# Edits to a minibinder against a Bacillota ACT domain

The binder covered an exposed β-strand edge of an ACT domain-containing protein from Bacillota, together with a neighbouring helix and the adjoining loops. The 74-residue minibinder laid its first strand along that edge and its first helix against the target's helix. Nothing was tested at the bench: all structures and changes in binding were computed.

Target sequence: MENQKHFLVSADAVPPVFSKVLKAKELLATNQAKDVTEAVKLVGISRSVYYKYYRKVQGFSSVTYGRKASLNIHMKNEKGTLSKTLDLFASYNMNVLTIFQGLAIHSVAIVQLMLDISESTTDLSVILKKLEKMDNIIGVELQNVE

Starting binder: QLYWYLEFDESIDPESESEILKRAANFFEDAQLRSERATRKELKEIKKEIRRFIKELREKYGDKFRMFANLNLN

This is the structural model for those sequences.
């Protein structure tokens, strides 16, 4: 079979059945449903549909999705930009495993990062949004989550 | 053009990792900015600074990390 790669999809672009599976998992995790039978009734799917997908669909959470993330960040080459980016990762318990910086064109650096997100205190999507709003960050692209 | 790479060994402690990251980010941001308008002579000096920086990190942290850099003198 093809590679074991996962990809991220916006919630409004997935079939509703996947959103319902995720919601059922959340209800179980937060004790708002005592078992699978109750959880699936609350969200409107069958037990068979739940078991078909529950290991294949995960919320965008570093704790449940994988341990490593690869990012491409386009940033203006200004003093302190990379440092602030690294501080942001550290504030959410994300550890840098590798950095590669190359292909600087017109003072725009391309920074490729691999992060250990196994201990992250927030969803990766929150970090991506914060990065995109930072001064001198031109763009952020999630390459892979393992 | 300045290209650089940093990878941490899995054995690295958080304090060493944080210090290496901080030093590398500050050093290479400065080196990148200086290289954009540098003469060929100035680029050769920056290249020497990069080699010295990497050497100093290796002396202090040993096998806890790997780092490479290349400054294109074109």
């Amino acid at each position: 079979m093809e590679n074991q790669k996962h990809f991220l999809v916006s919630a409004d672009a997935v079939p509703p059945v996947f959103s319902k599976v995720l919601k059922a998992k959340e209800l179980l995790a937060t004790n708002q449903a005592k078992d699978v039978t109750e959880a699936v009734k609350l969200v409107g799917i069958s037990r068979s549909v739940y078991y078909k997908y529950y290991r294949k669909v995960q919320g965008f959470s570093s704790v449940t999705y994988g341990r490593k993330a690869s990012l491409n960040i386009h940033m203006k080459n200004e003093k302190g930009t990379l440092s602030k980016t690294l501080d942001l990762f550290a504030s959410y318990n994300m550890n840098v495993l590798t950095i590669f910086q190359g292909l600087a064109i017109h003072s725009v650096a391309i920074v490729q990062l691999m992060l250990d997100i196994s201990e992250s205190t927030t969803d990766l999507s929150v970090i991506l949004k914060k990065l995109e709003k930072m001064d001198n960050i031109i763009g952020v692209e999630l390459q892979n989550v393992e | 053009q300045l290209y650089w790479y940093l990878e941490f060994d899995e054995s690295i402690d958080p304090e060493s990792e944080s210090e290496i990251l901080k030093r590398a980010a500050n050093f290479f941001e400065d080196a990148q900015l200086r290289s954009e308008r540098a003469t060929r002579k100035e680029l050769k000096e920056i290249k020497k600074e990069i080699r010295r920086f990497i050497k100093e990190l290796r002396e202090k942290y040993g096998d806890k990390f790997r780092m490479f850099a290349n400054l294109n003198l074109n």

Each round was compared with the parent, the best design up to that point. Edits always refer to binder residues.

## 1. Q1G/Y3W/E29Q

Binder Q1 hydrogen-bonded to the backbone of target A104, and binder Y3 lay against target G102. Binder E29 bonded to the target backbone from G80 to L82 and touched G80 and L82.

Predicted binding improved, and all three edits entered the parent. G1 only grazed target L103, and Q29 retained just the L82 contact, but W3 covered target F100 as well as G102. The broader indole ring may have outweighed the lost hydrogen bonds, although no edit was isolated.

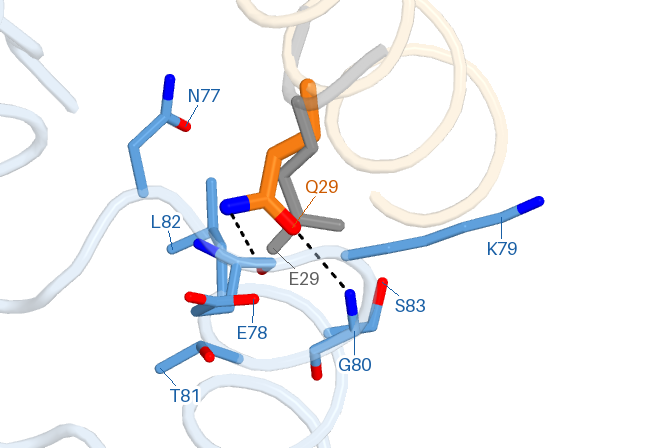
E29Q beside target N77 to S83, with the old side chain in gray, the new one in orange and target residues in blue. Each close-up shows one of several predicted models, with close polar atoms joined by dashes; the text follows the consensus of the predictions, so the two can differ.

## 2. L2M

Binder L2, on the first strand, only brushed target Q101, G102 and L103.

The edit brought a predicted loss and was dropped. Methionine was equally peripheral, but binder W3 left target G102, and binder E17 lost its bond to the backbone of target V96. Leucine may have mattered indirectly, by positioning the strand.

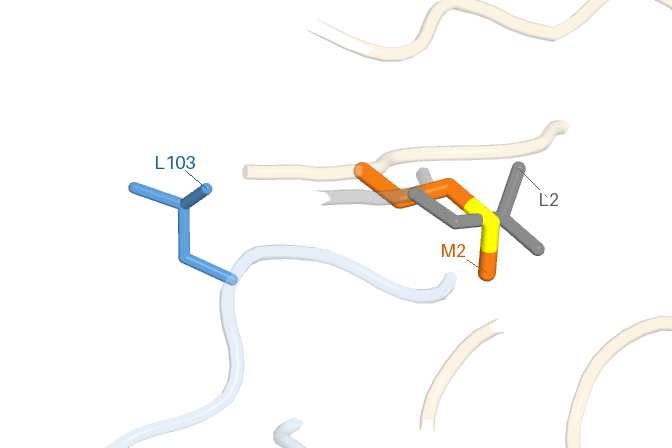
L2M near target L103.

## 3. W4Y/Q29Y/Q32L

Binder W4 rested against target L82, I99 and Q101 and hydrogen-bonded to Q101. On the binder helix, Q29 touched target L82, while Q32 touched target N77 and bonded to Q101.

The modelled interaction became much weaker, and the parent stood. Y4 held Q101 but no longer reached L82 or I99. Y29 turned toward target N77 to K79, and L32 met target L103. Uncovering hydrophobic L82 was a plausible cost, though the edits could not be separated.

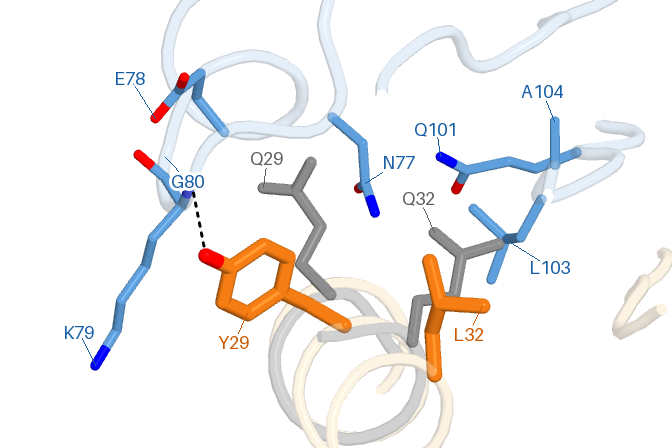
Q29Y and Q32L with target N77 to G80, Q101, L103 and A104.

## 4. L2K

Lysine replaced binder L2, which skimmed target Q101 to L103.

By the model, this variant was less likely to bind, so leucine stayed. K2 gained side-chain contact and a backbone hydrogen bond with target L103. However, binder W3 again lost target G102, and binder Q29 left target L82. Extending the strand pairing apparently did not compensate for these shifts.

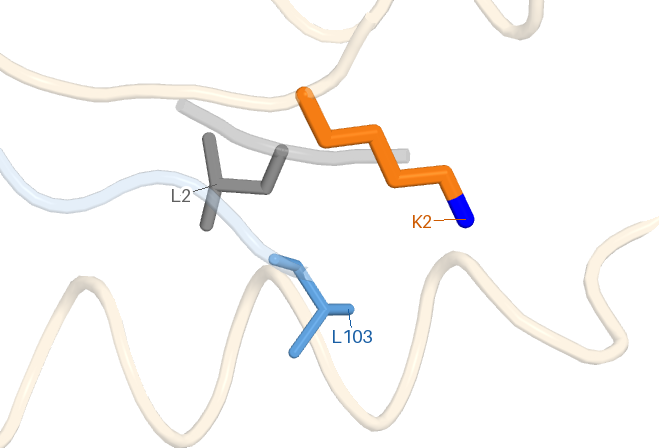
L2K beside target L103.

## 5. K22Y/L33V

Both sites lay on the binder's first helix. K22 had no lasting contact with the target, and L33 touched target N77 and K79.

The pair gave a predicted gain and was carried forward. Y22 lay across S83, L86 and D87 of the target helix, hydrogen-bonding to D87 and to the backbone of L86 and D87. V33 kept only N77. Tyrosine, which combines a nonpolar ring with a hydroxyl, was the likelier contributor on this mixed surface, but it was not tested alone.

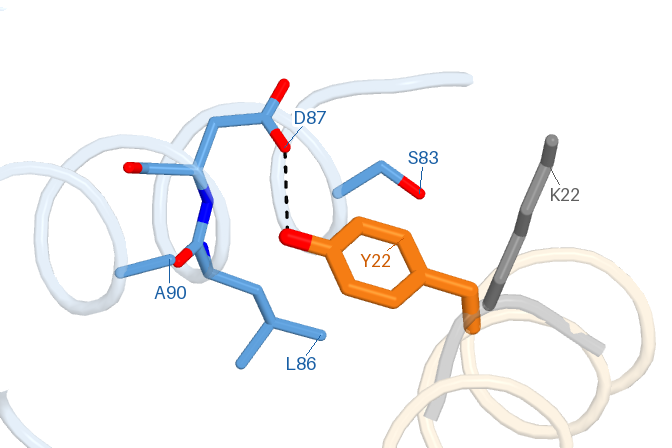
K22Y with target S83, L86, D87 and A90.

## 6. L2N/F8Y

Binder L2 made only glancing contact near target L103, whereas binder F8 paired through its backbone with target L97.

A large predicted loss followed, and neither edit was kept. N2 formed a backbone bond with L103, but Y8 lost the L97 pairing, and binder W3 came away from target G102 and L103. Disturbance at both ends of the paired strand probably contributed.

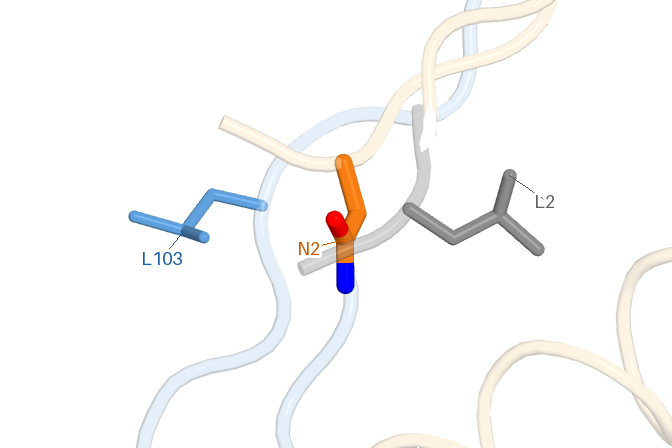
N2 replacing leucine (L2N) near target L103.

## 7. A25S/N26Y/V33T

Along the binder helix, A25 sat against target L82, N26 hydrogen-bonded to target S83, and V33 touched target N77.

Predicted binding fell sharply, leaving the parent in place. S25 kept L82 and took over bonding to S83, Y26 lay against target K79, and T33 bonded to the N77 backbone. These contacts did not explain the loss, though a hydroxyl beside hydrophobic L82 may have been costly to bury.

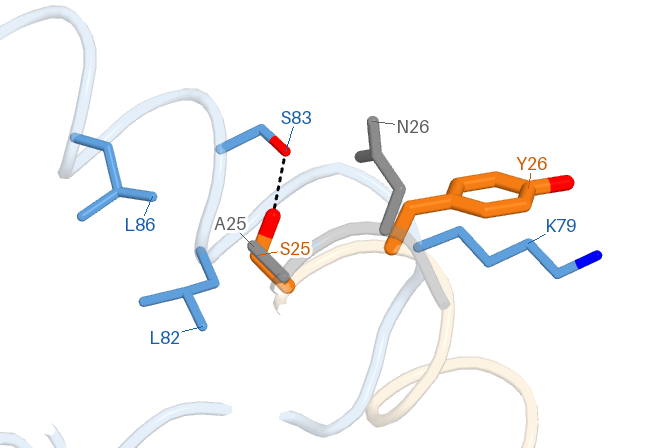
A25S and N26Y with target K79, L82, S83 and L86.

## 8. G1I/L21I/Q32K

Binder G1 grazed target L103, and binder L21 nestled against target L86, V96 and I99. Binder Q32 touched target N77 and bonded to Q101 and the G102 backbone.

This design was far less likely to bind, by the model, and was discarded. It could not be placed reliably on the target, so its contacts offered no explanation. β-branched isoleucine generally suits a helix less well than leucine, but any of the edits could have been responsible.

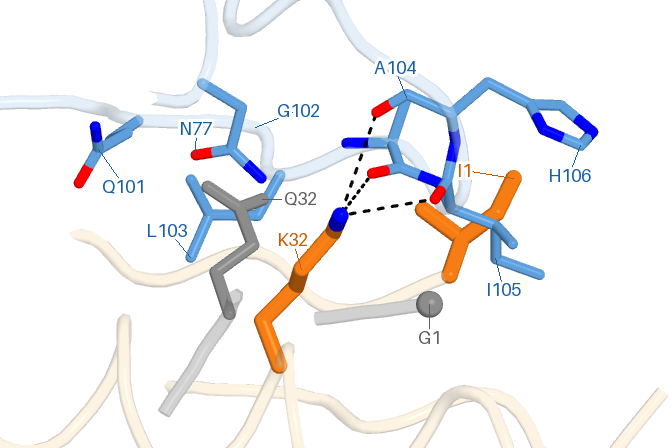
Q32K and G1I with target N77 and Q101 to H106.

## 9. Y22H/Q29N

Binder Y22 spanned target S83, L86 and D87. Binder Q29 touched target L82 and bonded to the backbone of T81 and L82.

The modelled interaction weakened, and the parent was retained. H22 kept S83 and a hydrogen bond to D87 but lost L86. N29 bonded to target N77 instead of the start of the target helix. Both replacements were smaller and probably lacked the reach of the originals.

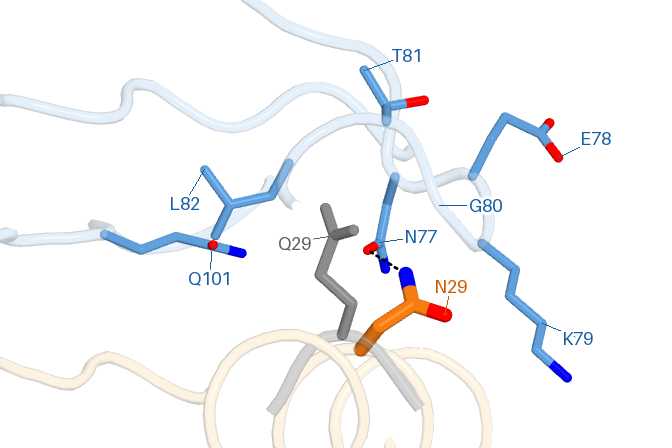
Q29N with target N77 to L82 and Q101.

## 10. V33A

Binder V33 leaned against N77 in the target loop.

Predicted binding was essentially unchanged, and valine remained. A33 scarcely reached N77, and binder Q29 lost its bond to the backbone of target T81. Neither contact seemed to contribute much in this parent.

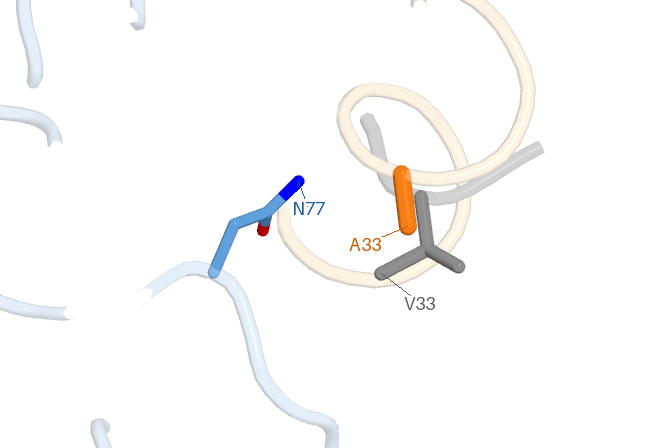
V33A beside target N77.

## 11. L6Q/A25V/Q29E

Binder L6 paired through its backbone with target I99. Binder A25 and Q29 both touched target L82, with Q29 also bonding to the T81 and L82 backbone.

The result was a large predicted loss, and the edits were set aside. Q6 preserved the pairing, V25 added target S83 and L86, and E29 bonded along target G80 to S83. Despite these additions, binder W4 lost L82 and binder N26 lost S83. Valine may have wedged the helices apart, though its effect was not isolated.

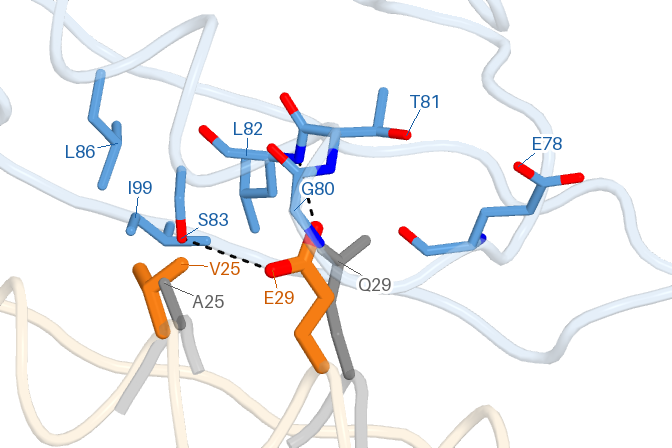
Q29E and A25V with target E78, G80 to S83, L86 and I99.

## 12. A25Y

The methyl group of binder A25 faced target L82, where the two helices met.

Predicted binding was greatly reduced, so alanine was kept. The model found no dependable arrangement for the complex. A tyrosine ring was probably too large for the space. Together with the serine and valine variants, this suggested a site suited to a very small, nonpolar side chain.

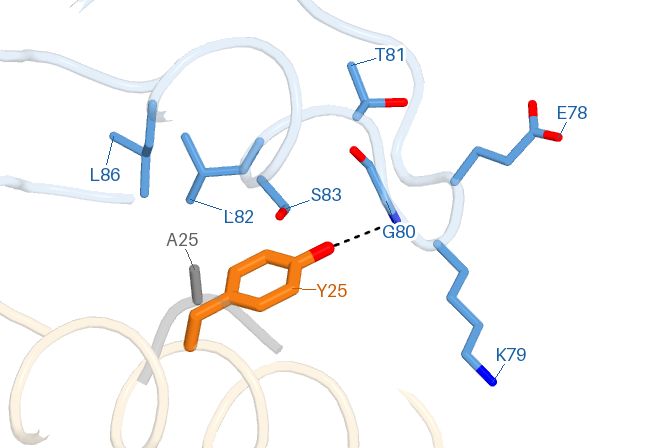
A25Y with target E78 to S83 and L86.

## 13. Q32S

Binder Q32 lay against target N77 and hydrogen-bonded to target Q101 and the G102 backbone.

The modelled interaction grew stronger, and S32 joined the parent. Serine gave up those bonds and instead bonded to N77 through both side chain and backbone. Binder V33 gained target E78, while binder E36 gained contact with N77 and a bond to the backbone of target S107. A short polar residue probably let the helix settle closer to the loop, which the longer leucine and lysine of earlier rounds would not have allowed.

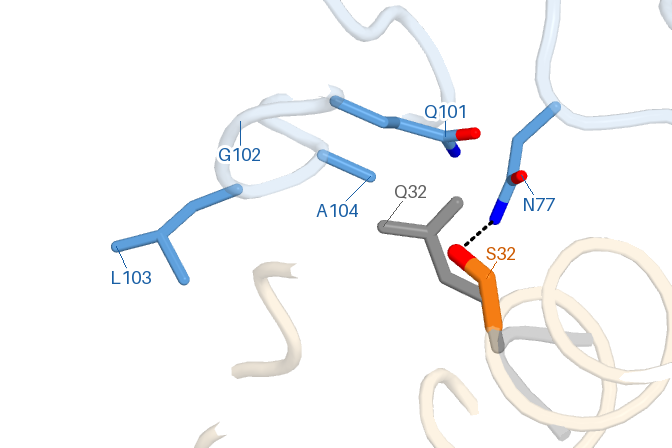
Q32S with target N77 and Q101 to A104.

## 14. W4D/L6F

Binder W4 covered target L82 and I99 and bonded to Q101, while binder L6 paired with the I99 backbone.

The model predicted a steep loss of binding, and the parent stood. D4 held only Q101, although F6 added side-chain contact with I99. Binder W3 lost target G102 and L103, and binder D30 lost its salt bridge to target K79. As with Y4, backbone pairing survived while hydrophobic coverage by position 4 did not, suggesting that the indole mattered.

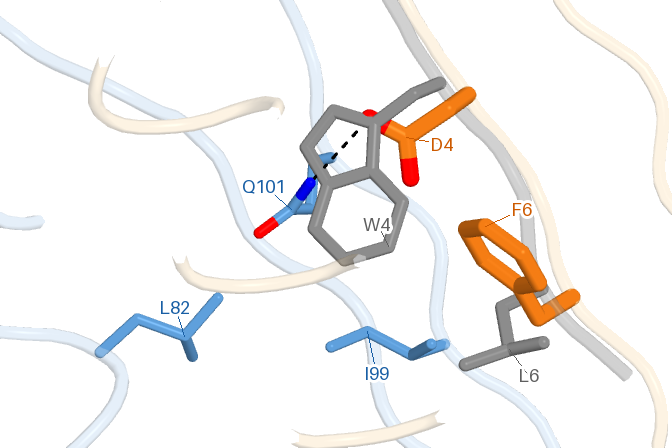
W4D and L6F with target L82, I99 and Q101.

## 15. S16A/K44L/N70H

Binder S16, K44 and N70 lay on the first helix, second helix and second strand, respectively. None touched the target consistently.

The model showed no appreciable change in binding, and the edits were not adopted. The replacements also stayed off the interface, which probably explained their neutrality.

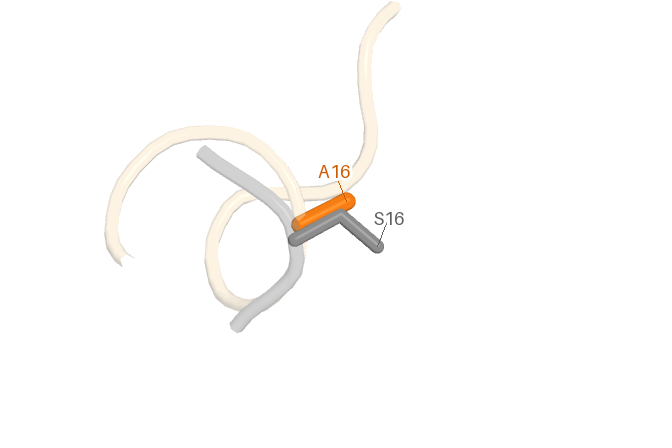
S16A, with no target residue near enough to be shown.

## 16. F8I/E10P/L21R

Binder F8 paired with the backbone of target L97, and binder E10 sat in a loop without lasting target contact. Binder L21 touched target L86, V96 and I99.

Predicted binding stayed about level, so the parent was kept. I8 preserved the pairing, and P10 brushed L97. R21 lost I99 but retained L86 and V96 and formed a salt bridge with target D87, while binder Y22 lost L86. Arginine's aliphatic stem could plausibly stand in for leucine, with the gains and losses roughly cancelling.

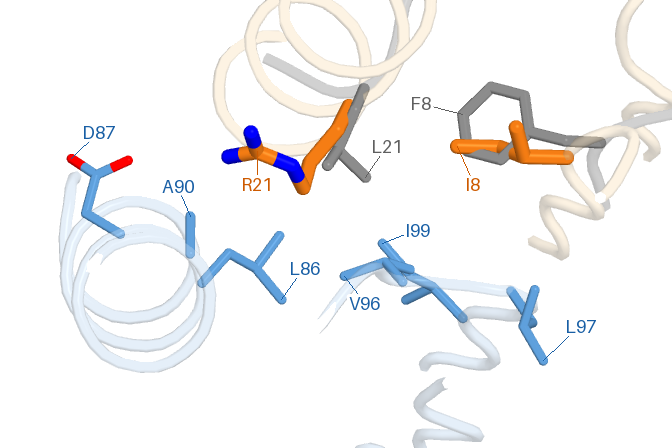
L21R and F8I with target L86, D87, A90, V96, L97 and I99.

## 17. L2W/V33I

Binder L2 remained at the fringe of target Q101 to L103, and binder V33 touched target N77 and E78.

The modelled interaction was far weaker, and the edits were rejected. W2 stayed peripheral, and I33 added target K79. Binder W3 lost target G102 and L103, and binder W4 lost target L82. Every replacement of L2 had coincided with W3 leaving G102, making position 2 the likelier cause.

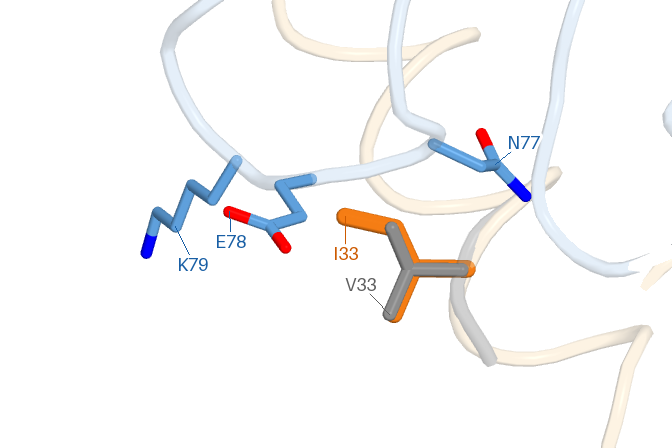
V33I with target N77, E78 and K79.

## The best design and what the target favors

The best design came from round 13 and carried Q1G/Y3W/K22Y/E29Q/Q32S/L33V. Its predicted binding was much improved over the start, and its interface was modelled with confidence.

Final binder: GLWWYLEFDESIDPESESEILYRAANFFQDASVRSERATRKELKEIKKEIRRFIKELREKYGDKFRMFANLNLN

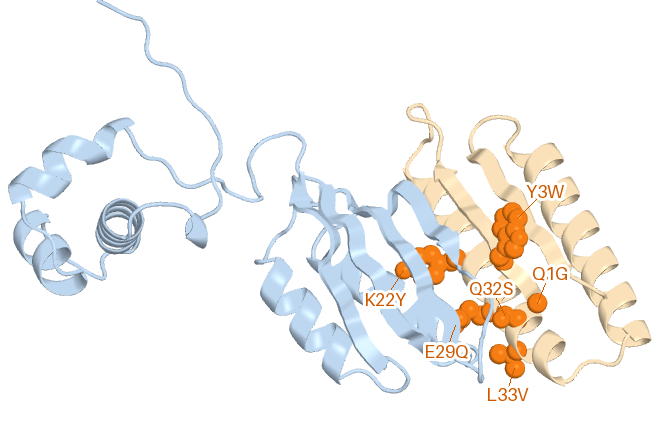
The final complex, with the target in pale blue, the binder in pale orange and side chains changed from the start as orange spheres.

The predictions favored a binder strand whose positions 4, 6 and 8 paired with target Q101, I99 and L97. Tryptophans suited positions 3 and 4, the first covering target F100, G102 and L103 and the second reaching L82 and I99. Leucine was preferred at position 2 despite its minimal contact.

On the binder helix, the model favored an aliphatic stretch at 21 against target L86 and V96, tyrosine at 22 beside D87, and alanine at 25 against L82. Glutamine at 29 reached the start of the target helix, and serine at 32 bonded to target N77. Position 33 tolerated valine or alanine. Several of these preferences rested on combined edits.

The predictions argued against replacing L2, shrinking W4 or enlarging A25. Extra contacts generally brought no predicted gain when they came with displacement of either tryptophan.